# Edits to a minibinder against Tribolium odorant binding protein C14

The target is odorant binding protein C14 from Tribolium: MNIYTCLVLVVIAASAQHLTEEQKNNWRKWSNECKVLIGVSQEAINKIRNNEFDSVDDKIKKHGLCFAKKASLADSSGNIIINQIKIKLKRVIEDDEEVDRIVTKCTIRKNTPEETTFETFRCLRENSSKFVPV

The starting minibinder is: SEQEELEEELERLVEEGEELEGKGDDALAGEAKDDAPSVDQPEAYIAWVESRPPSETTPGQRLRARMLKVELARQ

In silico complex, binder last:
């Protein structure tokens, strides 16, 4: 699991250690493609690992959006695909009403697609410790 | 198939990125002195990289342009 990743997704991967081999392969593939496309610096990664969130690098947010598009959680315009979020939440949450509440709470549009994606994944992480985007 | 060939090319480009990162902290992420367009404008980014002498771009920027070309072809 020592691969290049968006730090939001690194936190998710650490919490979901029982990923299938297909999920691990997709996570690695898409994270690495996005790292090449966006170019996230090691300094930015280190700041997030050290809980220094006061200056989240714009490239970290761009990496998250890139990953979300590859995982089919955002469309080409950067809009969150709510049905895909529901599908992934239903893997780990049996109660459909709870899924609907989390989706409604966490899929709020922000000023940019990058911020929207970042806040959506943060919210999902906070409201479902078992959510995985792959 | 065409889609399979594009996926294989993406894998090769990712491997090149891993090799670049192994050469230094900012080899992949580093920027040349000039302002490149955003990767959100893939055609503009590719054109910018291809219009410049190799001495004015980084290996990471050149790799990124190649990957953007493959991604555009996949659409």
């Amino acid at each position: 699991m020592n691969i290049y990743t968006c730090l939001v997704l690194v936190v998710i991967a650490a919490s979901a250690q029982h990923l299938t081999e297909e999920q691990k392969n997709n996570w690695r593939k898409w994270s690495n493609e996005c790292k090449v496309l966006i170019g996230v610096s090691q300094e930015a990664i280190n700041k997030i690992r050290n809980n220094e969130f006061d200056s989240v690098d714009d490239k970290i947010k761009k990496h998250g959006l890139c990953f979300a598009k590859k995982a089919s959680l955002a469309d080409s315009s950067g809009n969150i695909i709510i049905n895909q979020i529901k599908i992934k939440l239903k893997r780990v949450i049996e109660d459909d009403e709870e899924v609907d509440r989390i989706v409604t709470k966490c899929t709020i549009r922000k000023n940019t697609p990058e911020e929207t994606t970042f806040e959506t994944f943060r919210c999902l992480r906070e409201n479902s410790s078992k959510f995985v985007p792959v | 198939s065409e889609q399979e060939e594009l996926e294989e090319e993406l894998e090769r480009l990712v491997e090149e990125g891993e090799e670049l990162e192994g050469k230094g902290d900012d080899a992949l992420a580093g920027e040349a002195k000039d302002d490149a367009p955003s990767v959100d404008q893939p055609e503009a980014y590719i054109a910018w990289v291809e219009s410049r002498p190799p001495s004015e771009t980084t290996p990471g920027q050149r790799l990124r342009a190649r990957m953007l070309k493959v991604e555009l072809a996949r659409q």

All structures here are computed, not measured, as is every judgment of whether an edit strengthens, weakens or preserves binding.

## R64E

The first design replaces Arg64, in the binder's third helix, which hydrogen-bonds to the backbone of target Val36 and Leu37 and rests against Leu37. The R64E variant shows greatly reduced predicted binding. No reliable complex emerges, plausibly because glutamate is shorter and cannot donate hydrogen bonds to backbone carbonyls. The starting sequence remains the current lead.

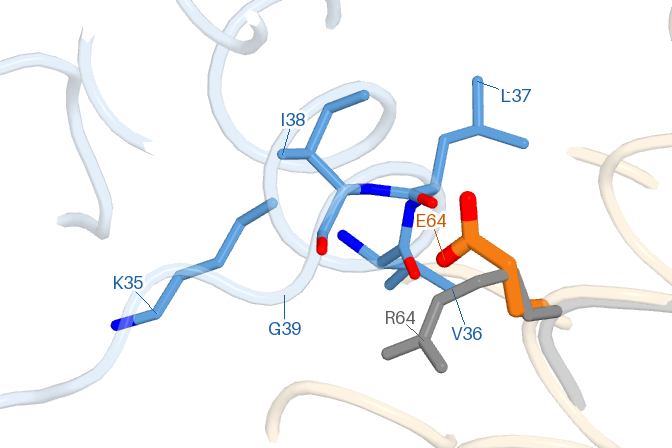
R64E laid onto the earlier pose near target Val36 and Leu37, with the old side chain gray, the new one orange and target residues blue. Throughout, dashed lines are the polar contacts of just the one model drawn; a bond that most other predictions lack is treated as absent in the text.

## V14E

Val14, in the binder's first helix, lies against target Asn32 and Glu33. With V14E, predicted affinity declines from that of the current lead. Glutamate keeps both contacts but brings a negative charge close to Glu33, and the likely repulsion appears to outweigh the disappearance of a similar pairing between binder Glu7 and Glu33.

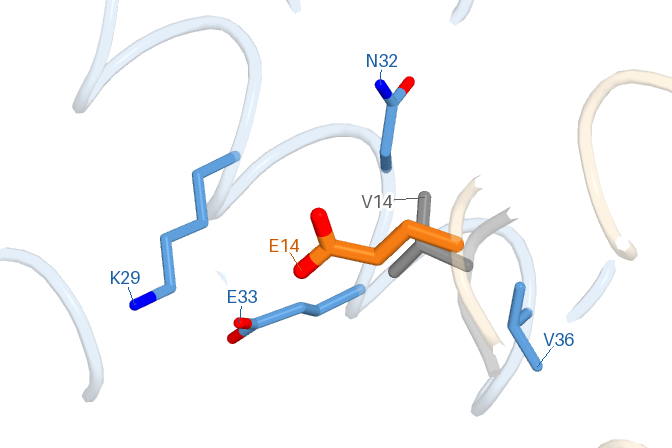
V14E beside target Asn32 and Glu33.

## V39T

The binder's loop residue Val39 only grazes target Leu37 and Ile38. The V39T complex is predicted to be about as tight as that of the current lead. Threonine, similar in shape, makes the same marginal contacts, so its hydroxyl probably has little to gain or disturb. Valine is retained.

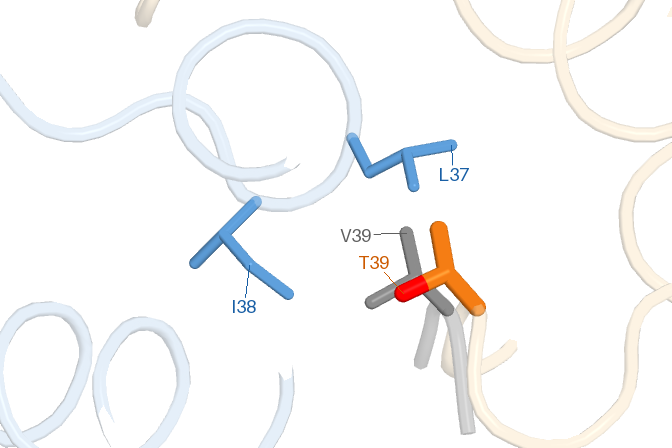
V39T near target Leu37 and Ile38.

## A29Y

Ala29, in the binder's loop, sits against target Gly39 and Ser41. Once A29Y is in the sequence, affinity is expected to stay about the same. Tyrosine contacts target Gly39 and Val40 and hydrogen-bonds to the Val40 backbone, but binder Leu28 loses its hold on target Lys35 and Val36. Gain and loss may cancel, and the edit is not kept.

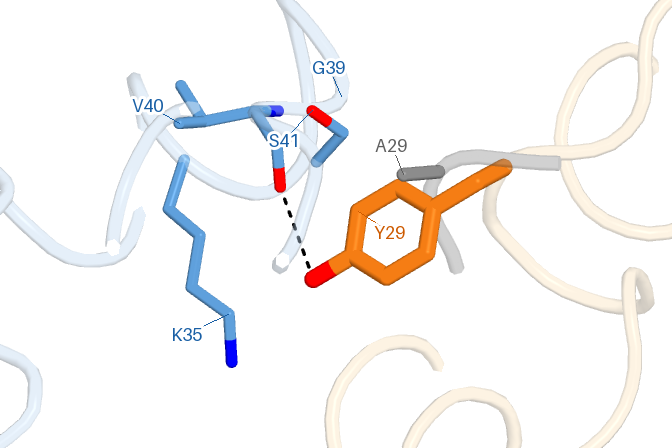
A29Y with target Lys35, Gly39, Val40 and Ser41.

## L63M

Leu63, in the binder's third helix, makes a hydrophobic contact with target Val36. Modelling L63M suggests much poorer binding, and the binder can no longer be placed with confidence. Methionine is also hydrophobic, so the site may depend on leucine's branched, less flexible shape, although one contact hardly explains so large a loss.

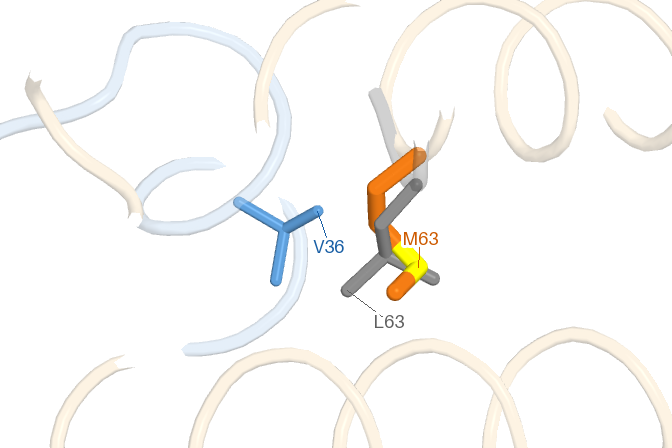
L63M next to target Val36.

## E21V

Glu21, in the binder's first helix, forms a salt bridge with target Lys35. The E21V variant shows reduced predicted binding. Valine finds no lasting partner on the target, and binder Leu28 also loses contact with Lys35. A short, uncharged side chain presumably cannot replace the carboxylate that engages this lysine.

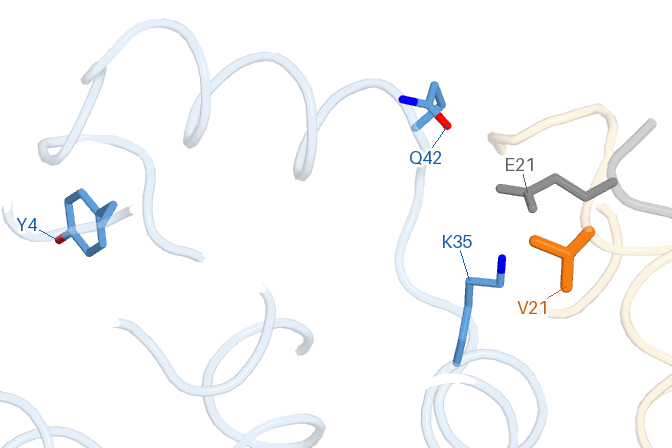
E21V with target Tyr4, Lys35 and Gln42.

## R64W

This design places tryptophan at binder position 64, where arginine bonds to the backbone of target Val36 and Leu37. Predicted affinity for R64W falls far below that of the current lead, and no trustworthy binding arrangement is found. Since both an acid and a large aromatic fare badly, the site seems to need arginine's combination of reach, flexibility and hydrogen-bond donors.

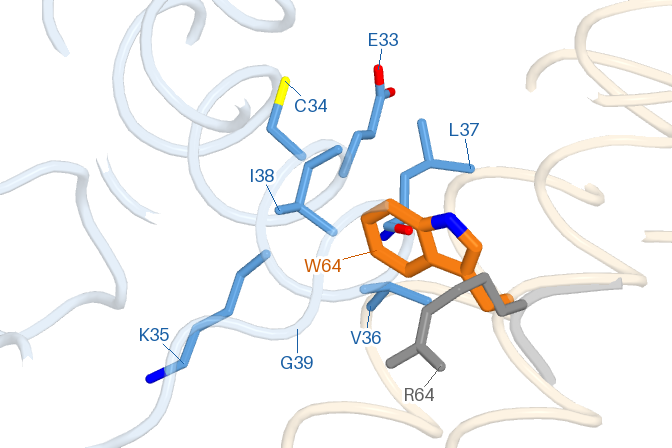
R64W laid onto the earlier pose, beside target residues Glu33 to Gly39.

## A29S

Here serine replaces the binder's Ala29, which meets target Gly39 and Ser41. The A29S variant is predicted to bind about as tightly as the current lead. Serine preserves both contacts and forms no new hydrogen bond, so it seems to act much like alanine, which stays in place.

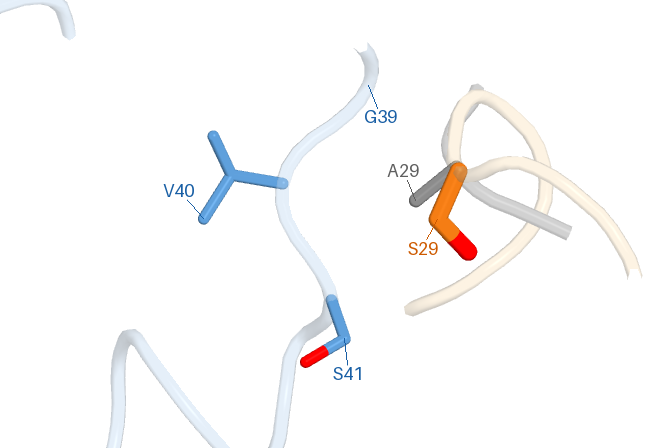
A29S beside target Gly39, Val40 and Ser41.

## E21P

Proline takes the place of binder Glu21, the salt-bridge partner of target Lys35. With E21P in the sequence, affinity is expected to be far lower, and the modelled docking becomes unreliable. Like valine, proline removes the charge. It also lacks the backbone NH that a helix uses for hydrogen bonding, and distortion of the first helix could account for the larger penalty.

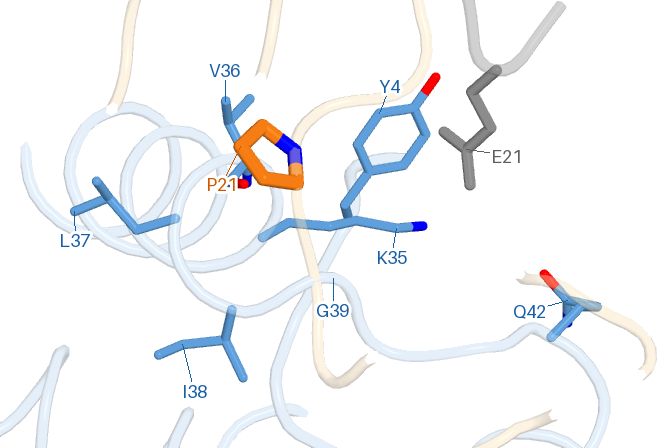
E21P laid onto the earlier pose, with target Tyr4, Lys35 to Gly39, and Gln42.

## S38D

Ser38, in the binder's loop, has no persistent contact with the target. Computation suggests essentially unchanged binding for S38D. Aspartate does form a salt bridge with target Lys62, but binder Asp40 already pairs with that lysine, and a second acid may add little. The edit is not carried forward.

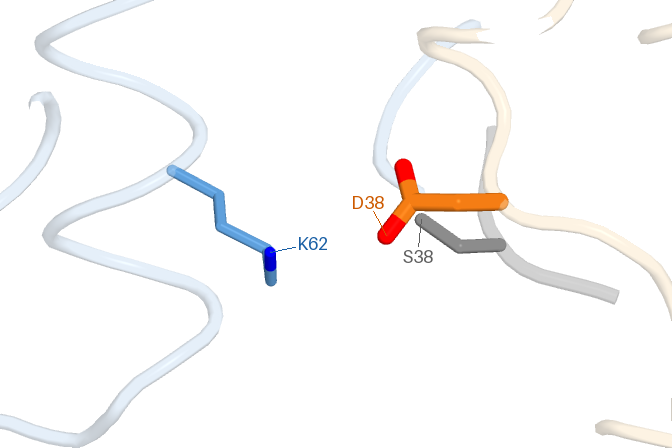
S38D near target Lys62.

## G17L

Gly17, in the binder's first helix, just brushes target Val36. The G17L variant shows weaker predicted binding. Leucine presses against target Asn32 and Val36, and the binder shifts. Binder Glu18 gains contact with target Arg28, and binder Arg64 with Val36. However, binder Leu63 leaves Val36, and Arg64 loses its hydrogen bond to the target's Leu37 backbone. The added bulk probably pries the binder out of a better fit.

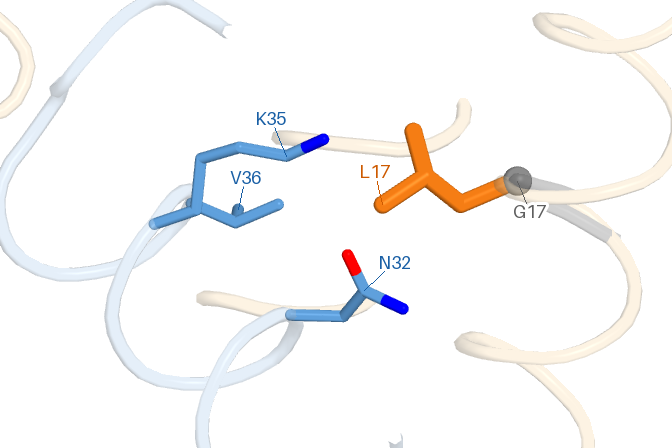
G17L with target Asn32, Lys35 and Val36, the old binder laid onto the new pose.

## D26T

Asp26, in the binder's loop, makes only glancing contact with target Ser41. Predicted affinity for D26T shows no real departure from the current lead. Threonine has no stable target contact, and binder Leu28 slips off target Lys35, which suggests that neither lost contact is essential. Aspartate is retained.

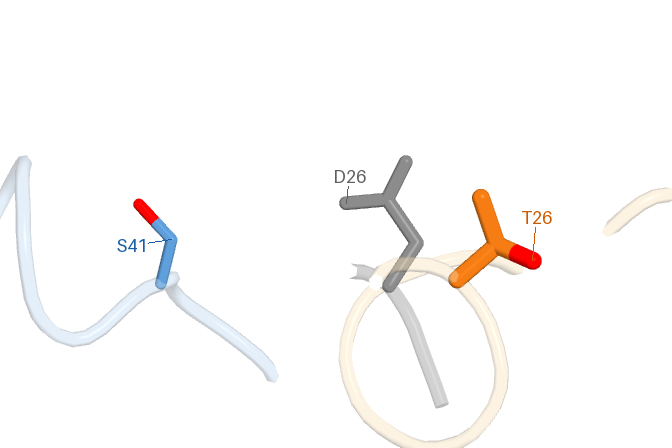
D26T near target Ser41.

## Q41D

The binder's Gln41 lies in the loop and has no regular partner on the target. The Q41D variant is predicted to bind more tightly than the current lead. Aspartate makes no consistent target contact either, so the contacts do not explain the gain; an effect on loop shape or longer-range electrostatics is possible. This design becomes the current lead, and subsequent edits are made on it.

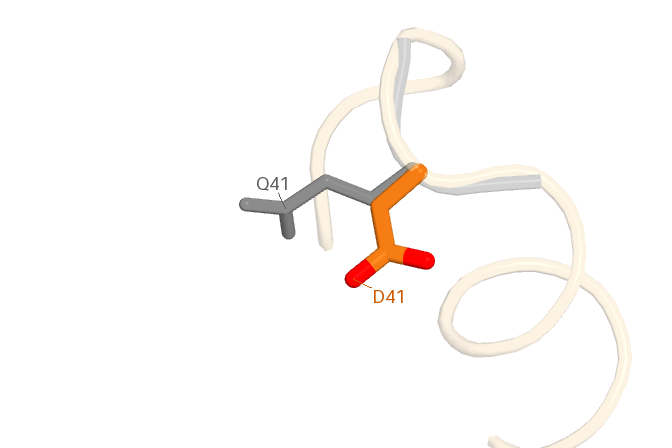
Q41D, with no target residue close enough to be drawn.

## E71W

Glu71, in the binder's third helix, forms a salt bridge with target Lys70, leans on Leu37 and lies near the like-charged Glu33. Once E71W is introduced, expected affinity is much lower. Tryptophan hardly reaches Lys70, while binder Leu28 loses target Lys35 and binder Asp40 loses its salt bridge with target Lys62. These losses apparently far outweigh any relief of repulsion from Glu33.

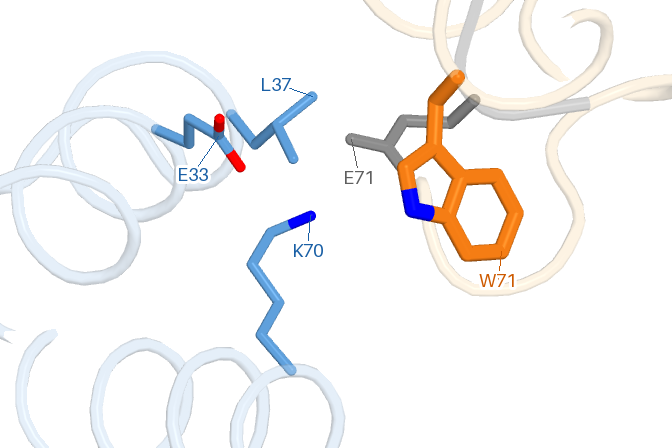
E71W with target Glu33, Leu37 and Lys70.

## R74V

Arg74, near the end of the binder's third helix, holds a positive charge close to target Lys70. Modelling R74V suggests poorer binding. Valine has no sustained contact with the target, and removing a like-charge pair should if anything help, so the contacts leave this result unexplained. Valine's weaker preference for helices may contribute.

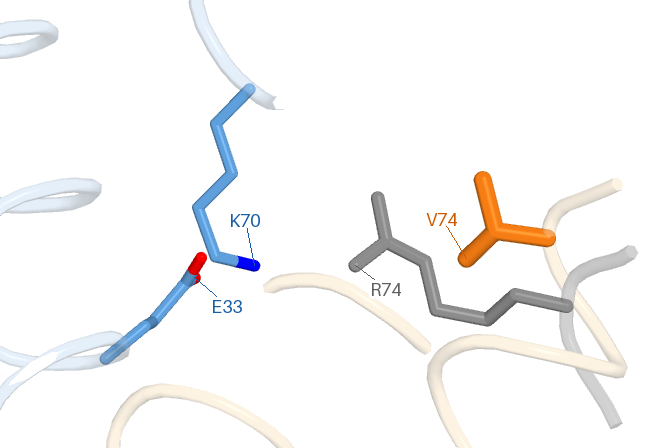
R74V near target Glu33 and Lys70.

## A29G

In the current lead, binder Ala29 nestles against target Gly39, Val40 and Ser41. The A29G variant shows reduced predicted binding. Glycine only skims target Gly39 and Lys59. Because alanine, serine and tyrosine perform alike, the position seems to need some side chain, either to touch the target or to limit the loop's flexibility.

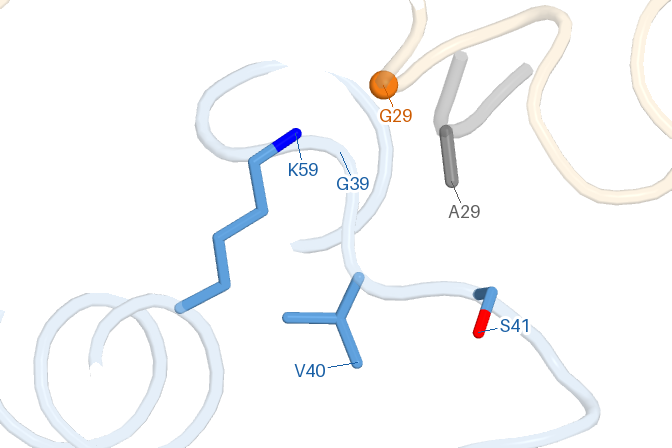
A29G with target Gly39, Val40, Ser41 and Lys59.

## D40R

The binder's loop residue Asp40 forms a salt bridge with target Lys62 and sits near the like-charged Glu114. With D40R, predicted affinity drops below that of the current lead. Arginine pairs with Glu114 instead, while binder Leu28 loses target Lys35 and binder Glu71 loses target Leu37. The new bridge seems not to repay the loss of the old one and of this packing.

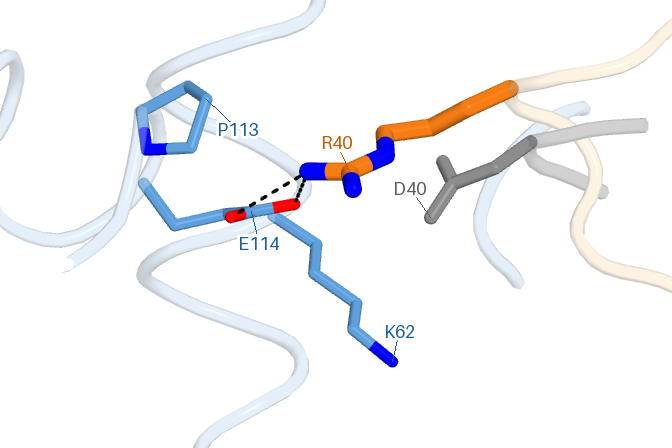
D40R with target Lys62, Pro113 and Glu114.

## L10K

Leu10, in the binder's first helix, is only faintly in contact with target Glu33. The L10K complex is predicted to be tighter than that of the current lead. Lysine lies along Glu33 and forms a salt bridge with it, and binder Arg64 gains contact with target Ile38. A positive charge probably suits a glutamate otherwise flanked by binder Glu7 and Glu71, despite the proximity of target Lys70. The edit is kept.

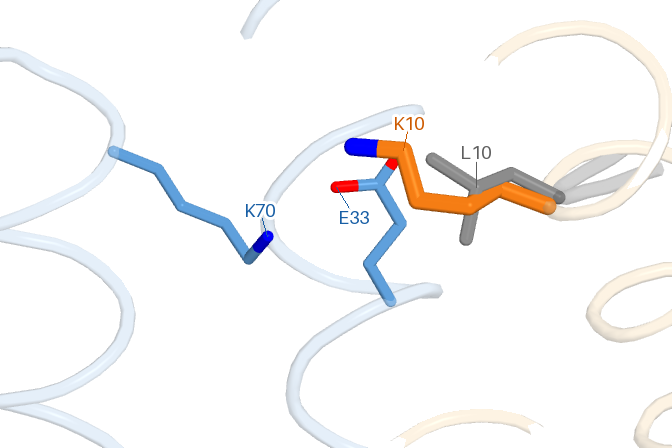
L10K with target Glu33 and Lys70.

## The final design

The best design combines Q41D and L10K. It is predicted to bind far better than the starting minibinder, with a confidently modelled interface.

Its sequence is: SEQEELEEEKERLVEEGEELEGKGDDALAGEAKDDAPSVDDPEAYIAWVESRPPSETTPGQRLRARMLKVELARQ

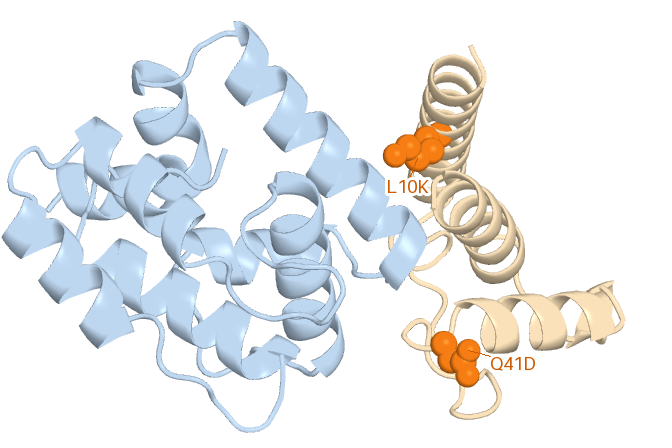
The whole final complex, with the target pale blue, the binder pale orange and the side chains that differ from the start as orange spheres.

## What the target wants from a binder

The predictions favor close packing around the target's Val36 and Leu37. Binder Leu28, Leu63 and Met67 cover Val36, while Arg64, Met67, Leu68 and Glu71 meet Leu37. Binder position 64 appears to need arginine, which also bonds to the target backbone, and position 63 strongly prefers leucine to methionine. Leu28, Met67 and Leu68 are not edited, so their importance rests on modelled contacts alone.

Around this patch, the predictions favor complementary charges: binder Lys10 for target Glu33, and acids at binder positions 21, 40 and 71 for target Lys35, Lys62 and Lys70, respectively. Binder Asp41 and Arg74 are also preferred, for reasons the contacts do not reveal. Binder loop positions 26, 38 and 39 tolerate the edits tried, and position 29 accepts small or large side chains.

On the binder, the predictions argue against an acid at position 14, bulk at 17, proline at 21, glycine at 29, charge reversal at 40 or 64, and tryptophan at 64 or 71. A new contact is not sufficient in itself, particularly when it displaces those already holding the interface together.